# Fitting a minibinder to ribonuclease VapC

The target, ribonuclease VapC: MKVLDANFLIDYLNGEPAVERYYEANDGDREVWIAPAPAYAEALVGVGNLPDASVDDAIGALAWTEVYAVDEAVSEEAGYVADEVGAEGPFLDGVDATVAAVGRELDSPVVSADGDLTHDETRKVVEVENYRSPDPKR

The starting minibinder, 89 residues long: QSIEEDAEEFYNLVKELAEGKISIEEVKKFIDYLVSRYPWTKPMREALIALWQAVMRGVKSGDNEEMLKKVKEILEKLKNAYRDYLASQ

This is the structural model for those sequences.
Amino acid sequence: MKVLDANFLIDYLNGEPAVERYYEANDGDREVWIAPAPAYAEALVGVGNLPDASVDDAIGALAWTEVYAVDEAVSEEAGYVADEVGAEGPFLDGVDATVAAVGRELDSPVVSADGDLTHDETRKVVEVENYRSPDPKR
Amino acid sequence: QSIEEDAEEFYNLVKELAEGKISIEEVKKFIDYLVSRYPWTKPMREALIALWQAVMRGVKSGDNEEMLKKVKEILEKLKNAYRDYLASQ
């Protein structure tokens, strides 16, 4: 299982080559792709704010993902992740902390190129794969 | 091996996990096997994610009876989703 951040979803919708390369390098047809609800919402809000884009088309284009709900357990885990990272690392915002919480809950890598999610301190508490890096696991 | 046999094997692995006989990594490897084996329709992917969530939360809470109950219920959903897929072919 792989847990996607909002920027991965946006880059996919924009046809970014880095997303395609990561998908193919990671046997994407045999993978389960998880979109935490806040990351999914951020990507769709980004589409909705564009005058010439269709939210319905974006929903259809993302149908290969499984939207993961944020319940009380995930919300509490996001707080613990932010606390653990923030001791020596970046202050994770609510969406980043929630994405990391889903990754940790499912013992599954977070796929992100975000500076805060790919930070060394964040990588101590959850696995992170940078889809824009030549070596995503480092 | 059939979906019924895979579901029974997964349940037995979670049972062994609850008994401390195997590690979480052994259960995770079987999840990877399941991912590779089936035509993961949307209902099947939902069930697989729910199944893994139930295991991970069960381990964290230590409530093994609740974990096994949830796993059994979700495995029925997974088998039904696969049967619906086969009926649609």

The site on VapC includes a largely nonpolar patch formed by Met1, Val32, Ile34 and Tyr68 on strands and Leu106 on a helix. It also offers several acidic side chains, including Glu66, Asp71, Glu77, Glu105 and Asp107. The binder faces it with helices 2 and 3.

Every edit is to the binder, and each variant is compared with the baseline, the best design so far. All structures and outcomes are computed estimates of the interface and its quality, untested by experiment.

## Along the target's strands

What does Gln53Lys do in helix 3?

Prediction: Computed binding is unchanged, and the edit is not kept. Glutamine hydrogen-bonds to target Tyr68, while lysine rests against that residue, apparently an even trade.

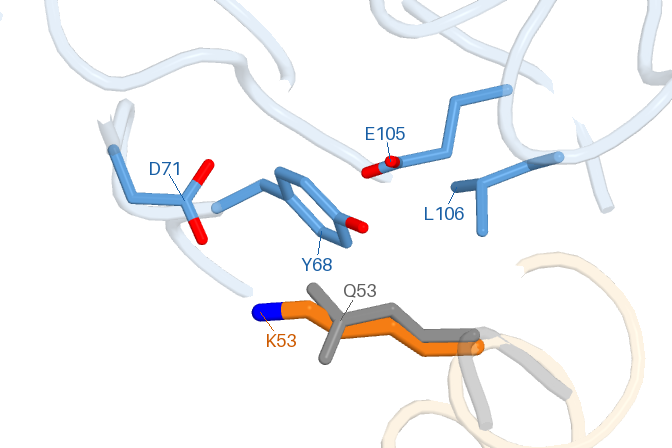
Gln53Lys, with the old side chain gray, the new one orange, and target Tyr68, Asp71, Glu105 and Leu106 blue. Only one of the repeated predictions is pictured each time, with dashes for its possible hydrogen bonds; a bond that most other predictions lack is treated as absent in the text.

What about Val35Tyr in helix 2 with Lys42Arg in helix 3?

Prediction: The variant scores below the baseline. Tyrosine still touches target Val32, and arginine keeps the salt bridge to target Glu66 while adding a hydrogen bond to the Ala63 backbone. Binder Trp40 gains contact with target Val32, and binder Leu48 loses target Met1. Neither edit can be blamed alone.

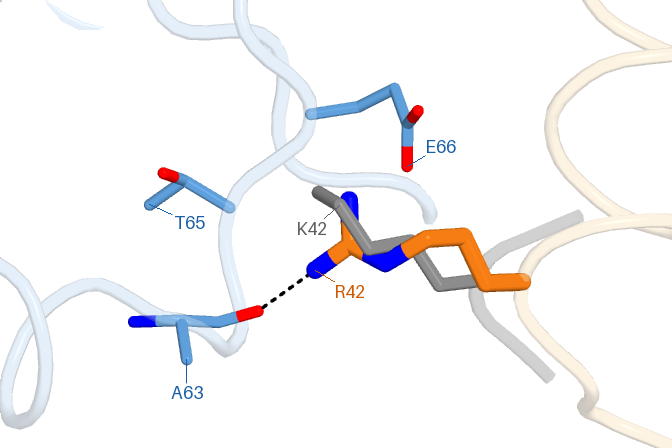
Lys42Arg beside target Ala63, Thr65 and Glu66.

How does Ile31Met fare in helix 2?

Prediction: Computed binding goes up, making this the new baseline. Both side chains only graze target Met1, but that residue now contacts binder Ile49 instead of Leu48. The flexible, unbranched methionine may help indirectly, letting the helices settle differently.

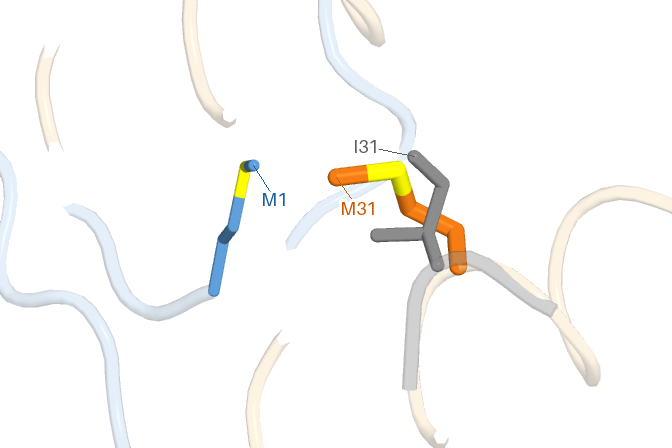
Ile31Met near target Met1.

What follows from Val35Leu in helix 2?

Prediction: The edit is expected to be neutral, so valine stays. Valine sits against target Glu31 and Val32, whereas the longer leucine merely brushes Arg30 and Val32. Binder Glu25 also comes near the like charge of target Asp107, without evident cost.

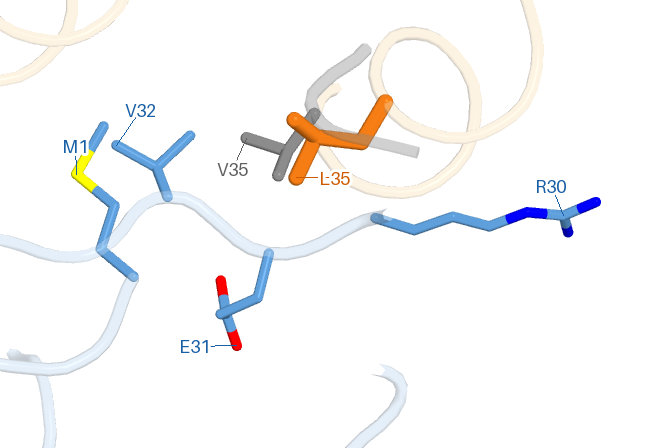
Val35Leu among target Met1, Arg30, Glu31 and Val32.

## The acidic residues and the nonpolar patch

What happens with Lys28Asn in helix 2 and Met56Lys in helix 3?

Prediction: Computed binding drops sharply, and the binder cannot be placed reliably. In the baseline, Lys28 forms a salt bridge and a hydrogen bond with target Asp107, while Met56 lies against target Leu106 and Asp107. Disturbing either could be responsible.

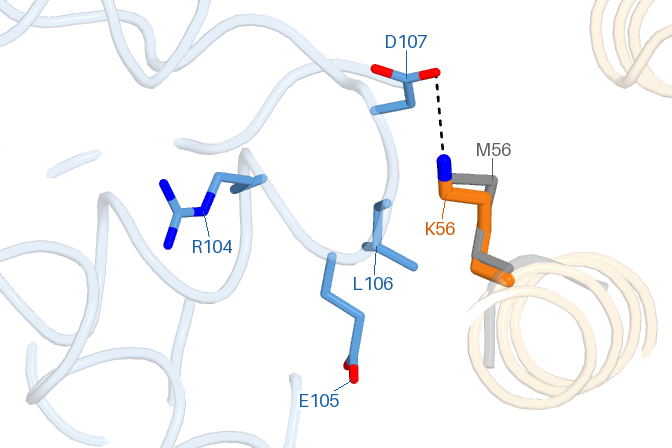
Met56Lys beside target Arg104, Glu105, Leu106 and Asp107.

And Arg57Tyr, in helix 3?

Prediction: This variant scores far below the baseline, with no dependable binding pose. Arginine makes salt bridges to target Asp71 and Glu105. Uncharged tyrosine cannot, which probably explains the loss.

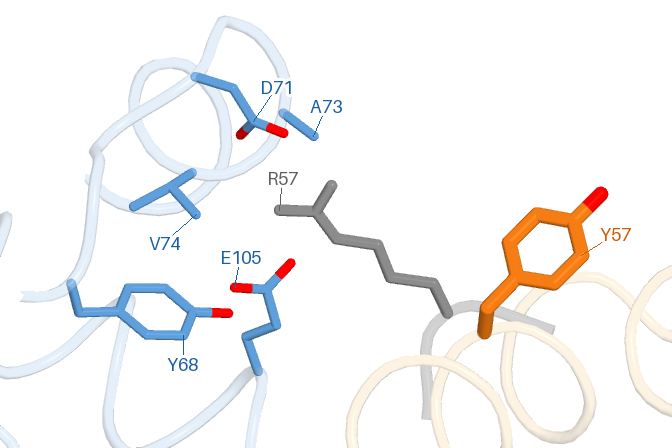
Arg57Tyr near target Tyr68, Asp71 and Glu105.

How do Ile49His and Arg57Lys, both in helix 3, fare together?

Prediction: The pair is predicted to be strongly deleterious, leaving the binder's placement uncertain. Ile49 nestles among target Met1, Val32, Ile34, Glu66 and Tyr68, a mostly nonpolar setting that may suit histidine poorly. Lysine keeps arginine's charge but may not span the same acids. Either edit could matter.

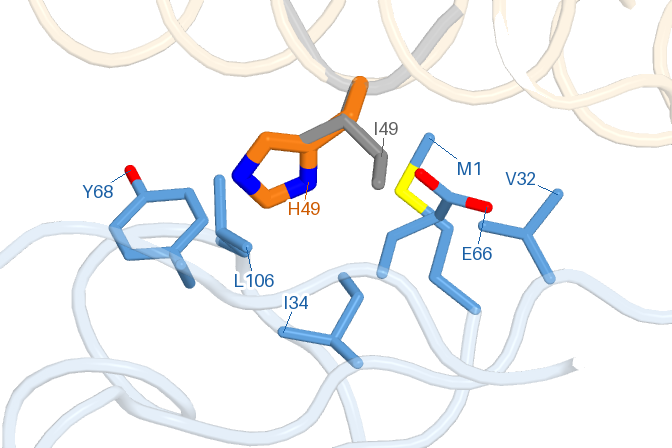
Ile49His, overlaid on the earlier design's pose, among target Met1, Val32, Ile34 and Tyr68.

What does Lys42Phe change in helix 3?

Prediction: Computed binding holds level, and lysine stays. Phenylalanine leans on target Glu66 in place of a salt bridge. That bridge may be dispensable because binder Arg45 also pairs with the same glutamate.

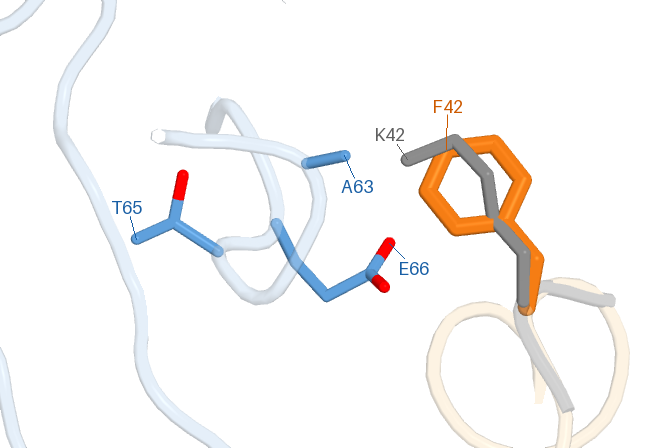
Lys42Phe beside target Ala63, Thr65 and Glu66.

## The loop around target Arg30

What comes of Trp40Ser, in the loop before helix 3, together with Gln53Lys?

Prediction: Modelled binding is improved, and both edits enter the baseline. Tryptophan presses against target Arg30, while the small serine only skims Asp29 and Glu31. Lys53 again trades a hydrogen bond for packing against target Tyr68, and binder Arg45 gains a hydrogen bond to the target's Ala63 backbone. Gln53Lys alone is neutral in the starting design, which suggests that the loop edit helps, alone or in combination.

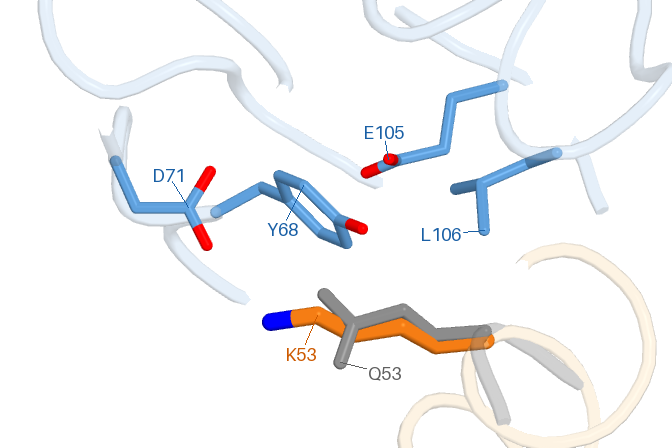
Gln53Lys among target Tyr68, Asp71, Glu105 and Leu106.

What about Gln1Ser at the N-terminus with the reversal Ser40Trp?

Prediction: Computed binding goes down steeply. Position 1 makes no lasting target contact either way. Trp40 returns to target Arg30, while binder Val35 loses target Glu31 and binder Met56 loses target Leu106 and Asp107. The bulky ring may shift the binder enough to loosen distant contacts.

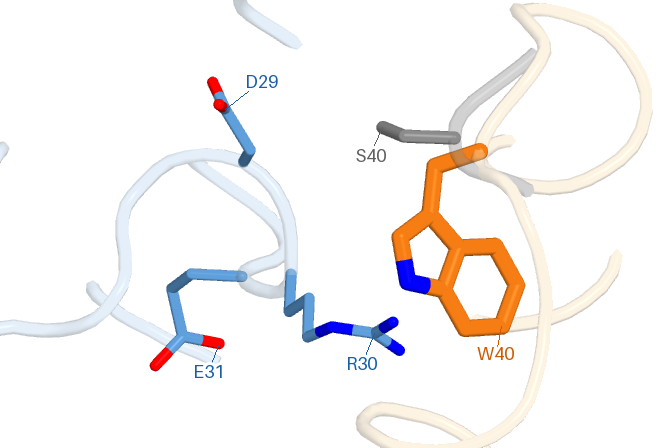
Ser40Trp beside target Asp29, Arg30 and Glu31.

## Around target Asp107

How does the loop edit Ile22Val combine with Met56Arg in helix 3?

Prediction: The variant scores about level with the baseline and is not kept. Position 22 has no steady contact with VapC. Arg56 gives up methionine's contact with target Leu106, lies along Glu105 and Asp107, and hydrogen-bonds to the backbone of Arg104 and Glu105. Polar gains may offset lost nonpolar packing.

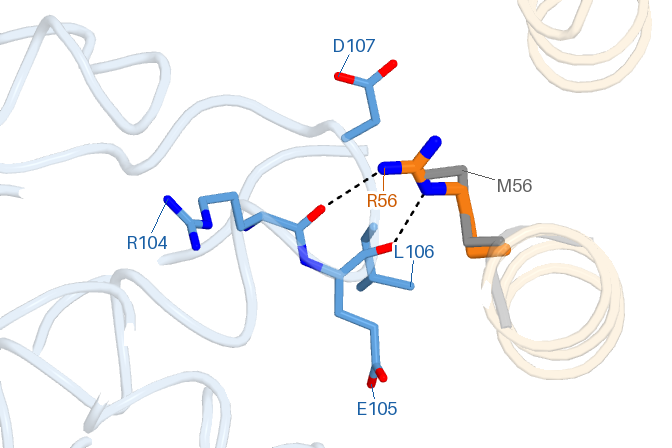
Met56Arg beside target Arg104, Glu105, Leu106 and Asp107.

What does Lys28Asn do on its own?

Prediction: It is expected to weaken binding greatly. Lysine lies against target Asp107, pairs with its charge and hydrogen-bonds to its backbone. The short, neutral asparagine hardly reaches it, suggesting that length, charge or both matter here.

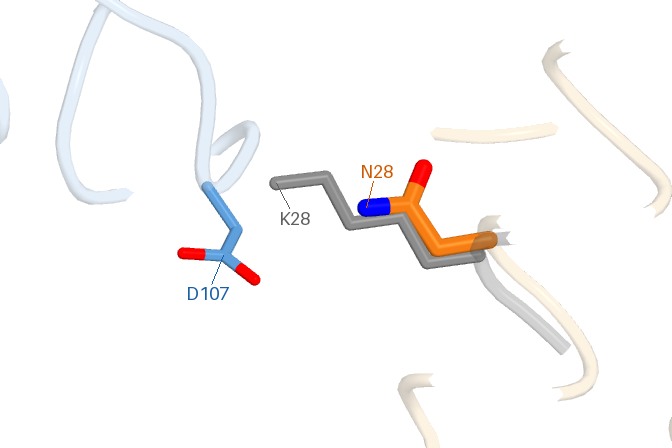
Lys28Asn facing target Asp107.

What if Gln1Ser accompanies Met56Arg?

Prediction: Computed binding is essentially unchanged, and the baseline stands. Ser1 finds no steady partner, and Arg56 again bonds to the target backbone at Arg104 and Glu105. With Gln1Ser tolerated here, Ser40Trp looks the likelier cause of their earlier joint loss.

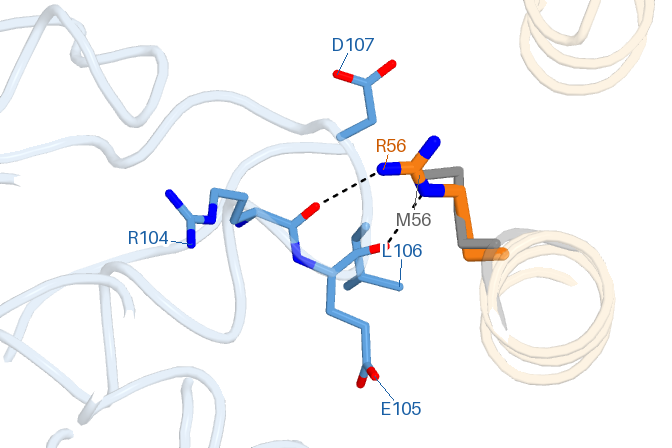
Met56Arg near target Arg104 through Asp107.

How about Lys28Arg in helix 2 with Arg45Met in helix 3?

Prediction: Modelled binding is greatly reduced, and no trustworthy pose emerges. Methionine cannot reproduce Arg45's salt bridge to target Glu66 or its hydrogen bond to the Ala63 backbone. Arg28 remains positive but may fit target Asp107 differently. The two effects cannot be separated.

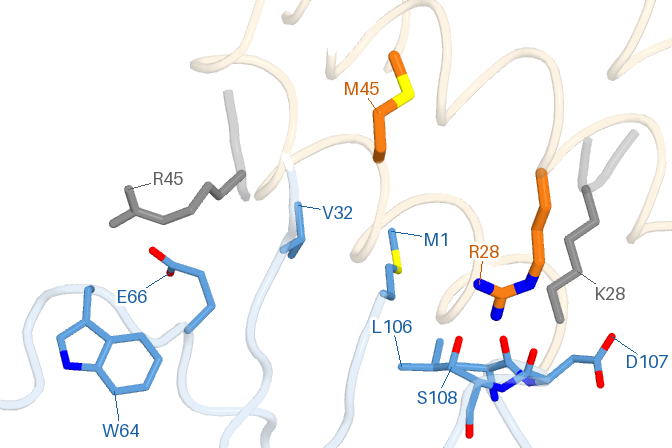
Lys28Arg and Arg45Met, overlaid on the earlier design's pose, near target Trp64, Glu66 and Asp107.

And Met56Arg by itself?

Prediction: The edit is computed to be neutral, so methionine stays. The hydrogen bonds to target Arg104 and Glu105 recur, while binder Glu25 approaches the like charge of target Asp107. This position seems to accept either kind of long side chain.

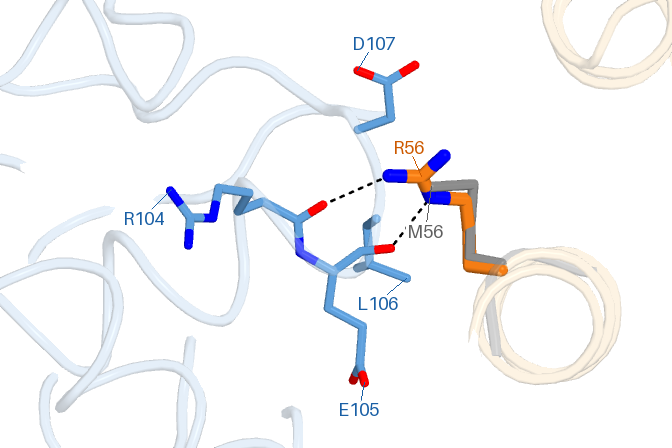
Met56Arg with target Arg104, Glu105, Leu106 and Asp107.

## Beside target Tyr68 and Glu66

What do Lys53Val in helix 3 and Ile74Thr in helix 4 do?

Prediction: Together they score far below the baseline. Valine still touches target Tyr68, and position 74 has no steady target contact, so the contacts offer no explanation. Valine's lower helix propensity or threonine's polarity could unsettle the binder itself.

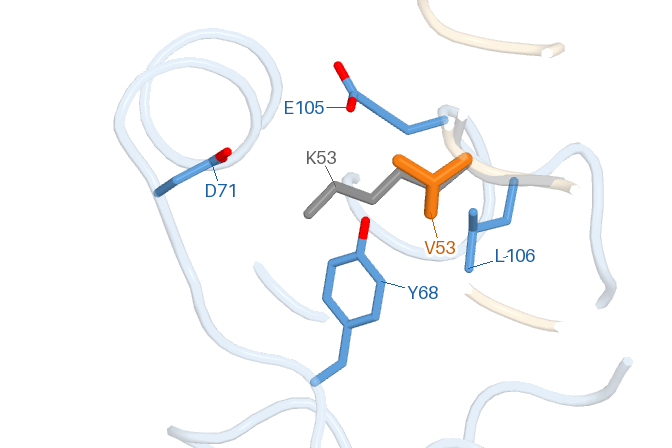
Lys53Val among target Tyr68, Asp71, Glu105 and Leu106.

What happens with Glu46Lys and Lys53Ile, both in helix 3?

Prediction: Computed binding falls a long way. Yet Lys46 replaces a like-charge approach to target Glu66 with a salt bridge, and Ile53 touches target Glu105 and Leu106 as well as Tyr68. Meanwhile, binder Met56 loses target Leu106, and binder Glu25 nears target Asp107. As in the previous variant, position 53 becomes beta-branched, a possible but unproven cause.

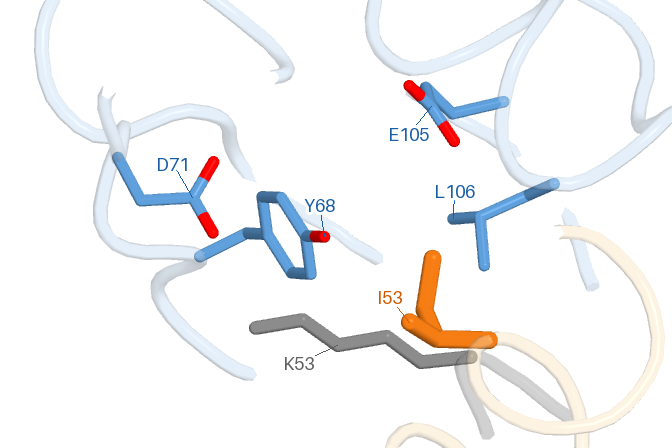
Lys53Ile among target Tyr68, Asp71, Glu105 and Leu106.

What does Glu46Asp do in helix 3?

Prediction: It is expected to weaken binding. Both acids sit close to target Glu66, so the contacts do not explain the difference. Aspartate's poorer fit in helices may contribute.

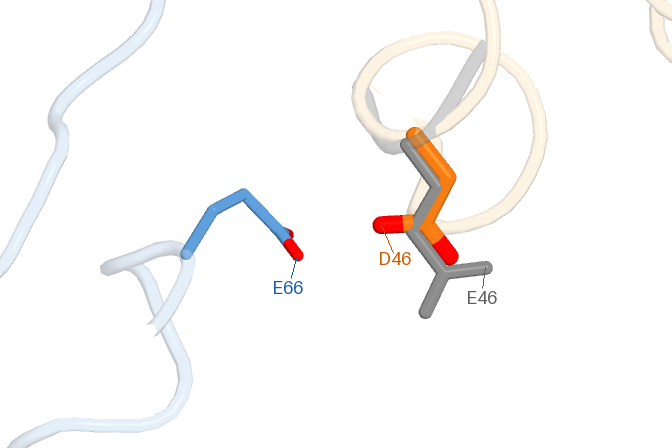
Glu46Asp beside target Glu66.

## The whole interface

The best design carries Ile31Met, Trp40Ser and Gln53Lys. It scores far above the start, with a confidently predicted interface.

Its sequence: QSIEEDAEEFYNLVKELAEGKISIEEVKKFMDYLVSRYPSTKPMREALIALWKAVMRGVKSGDNEEMLKKVKEILEKLKNAYRDYLASQ

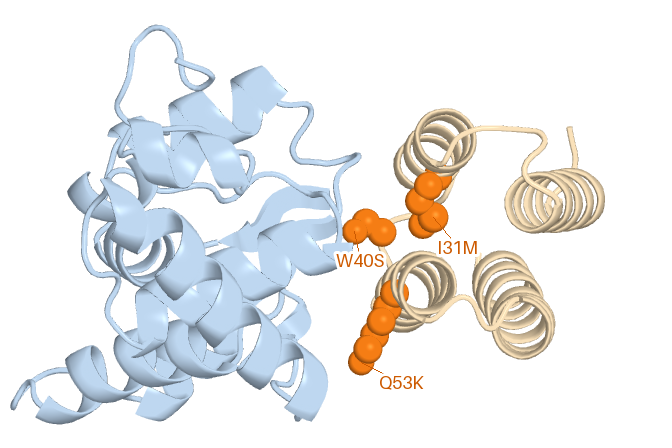
The final complex, with the target pale blue, the binder pale orange and side chains that differ from the start as orange spheres.

The predictions favor a nonpolar center flanked by long, positive side chains. Binder Ile49 covers the target's strands, and Trp52 lies against target Met1 and Leu106, though neither is edited alone. The clearest evidence supports Lys28, facing target Asp107, and Arg57, bridging target Asp71 and Glu105. Binder Arg45 and Lys60 add salt bridges to target Glu66 and Glu77, respectively.

Elsewhere on the binder, the predictions favor methionine at 31 and probably a small loop residue at 40. Position 42 accepts lysine or phenylalanine, 53 glutamine or lysine, and 56 methionine or arginine. They argue against uncharged replacements at 28 and 57 and aspartate at 46. More tentatively, since the evidence comes from paired edits, they disfavor tryptophan at 40, methionine at 45, histidine at 49 and beta-branched residues at 53.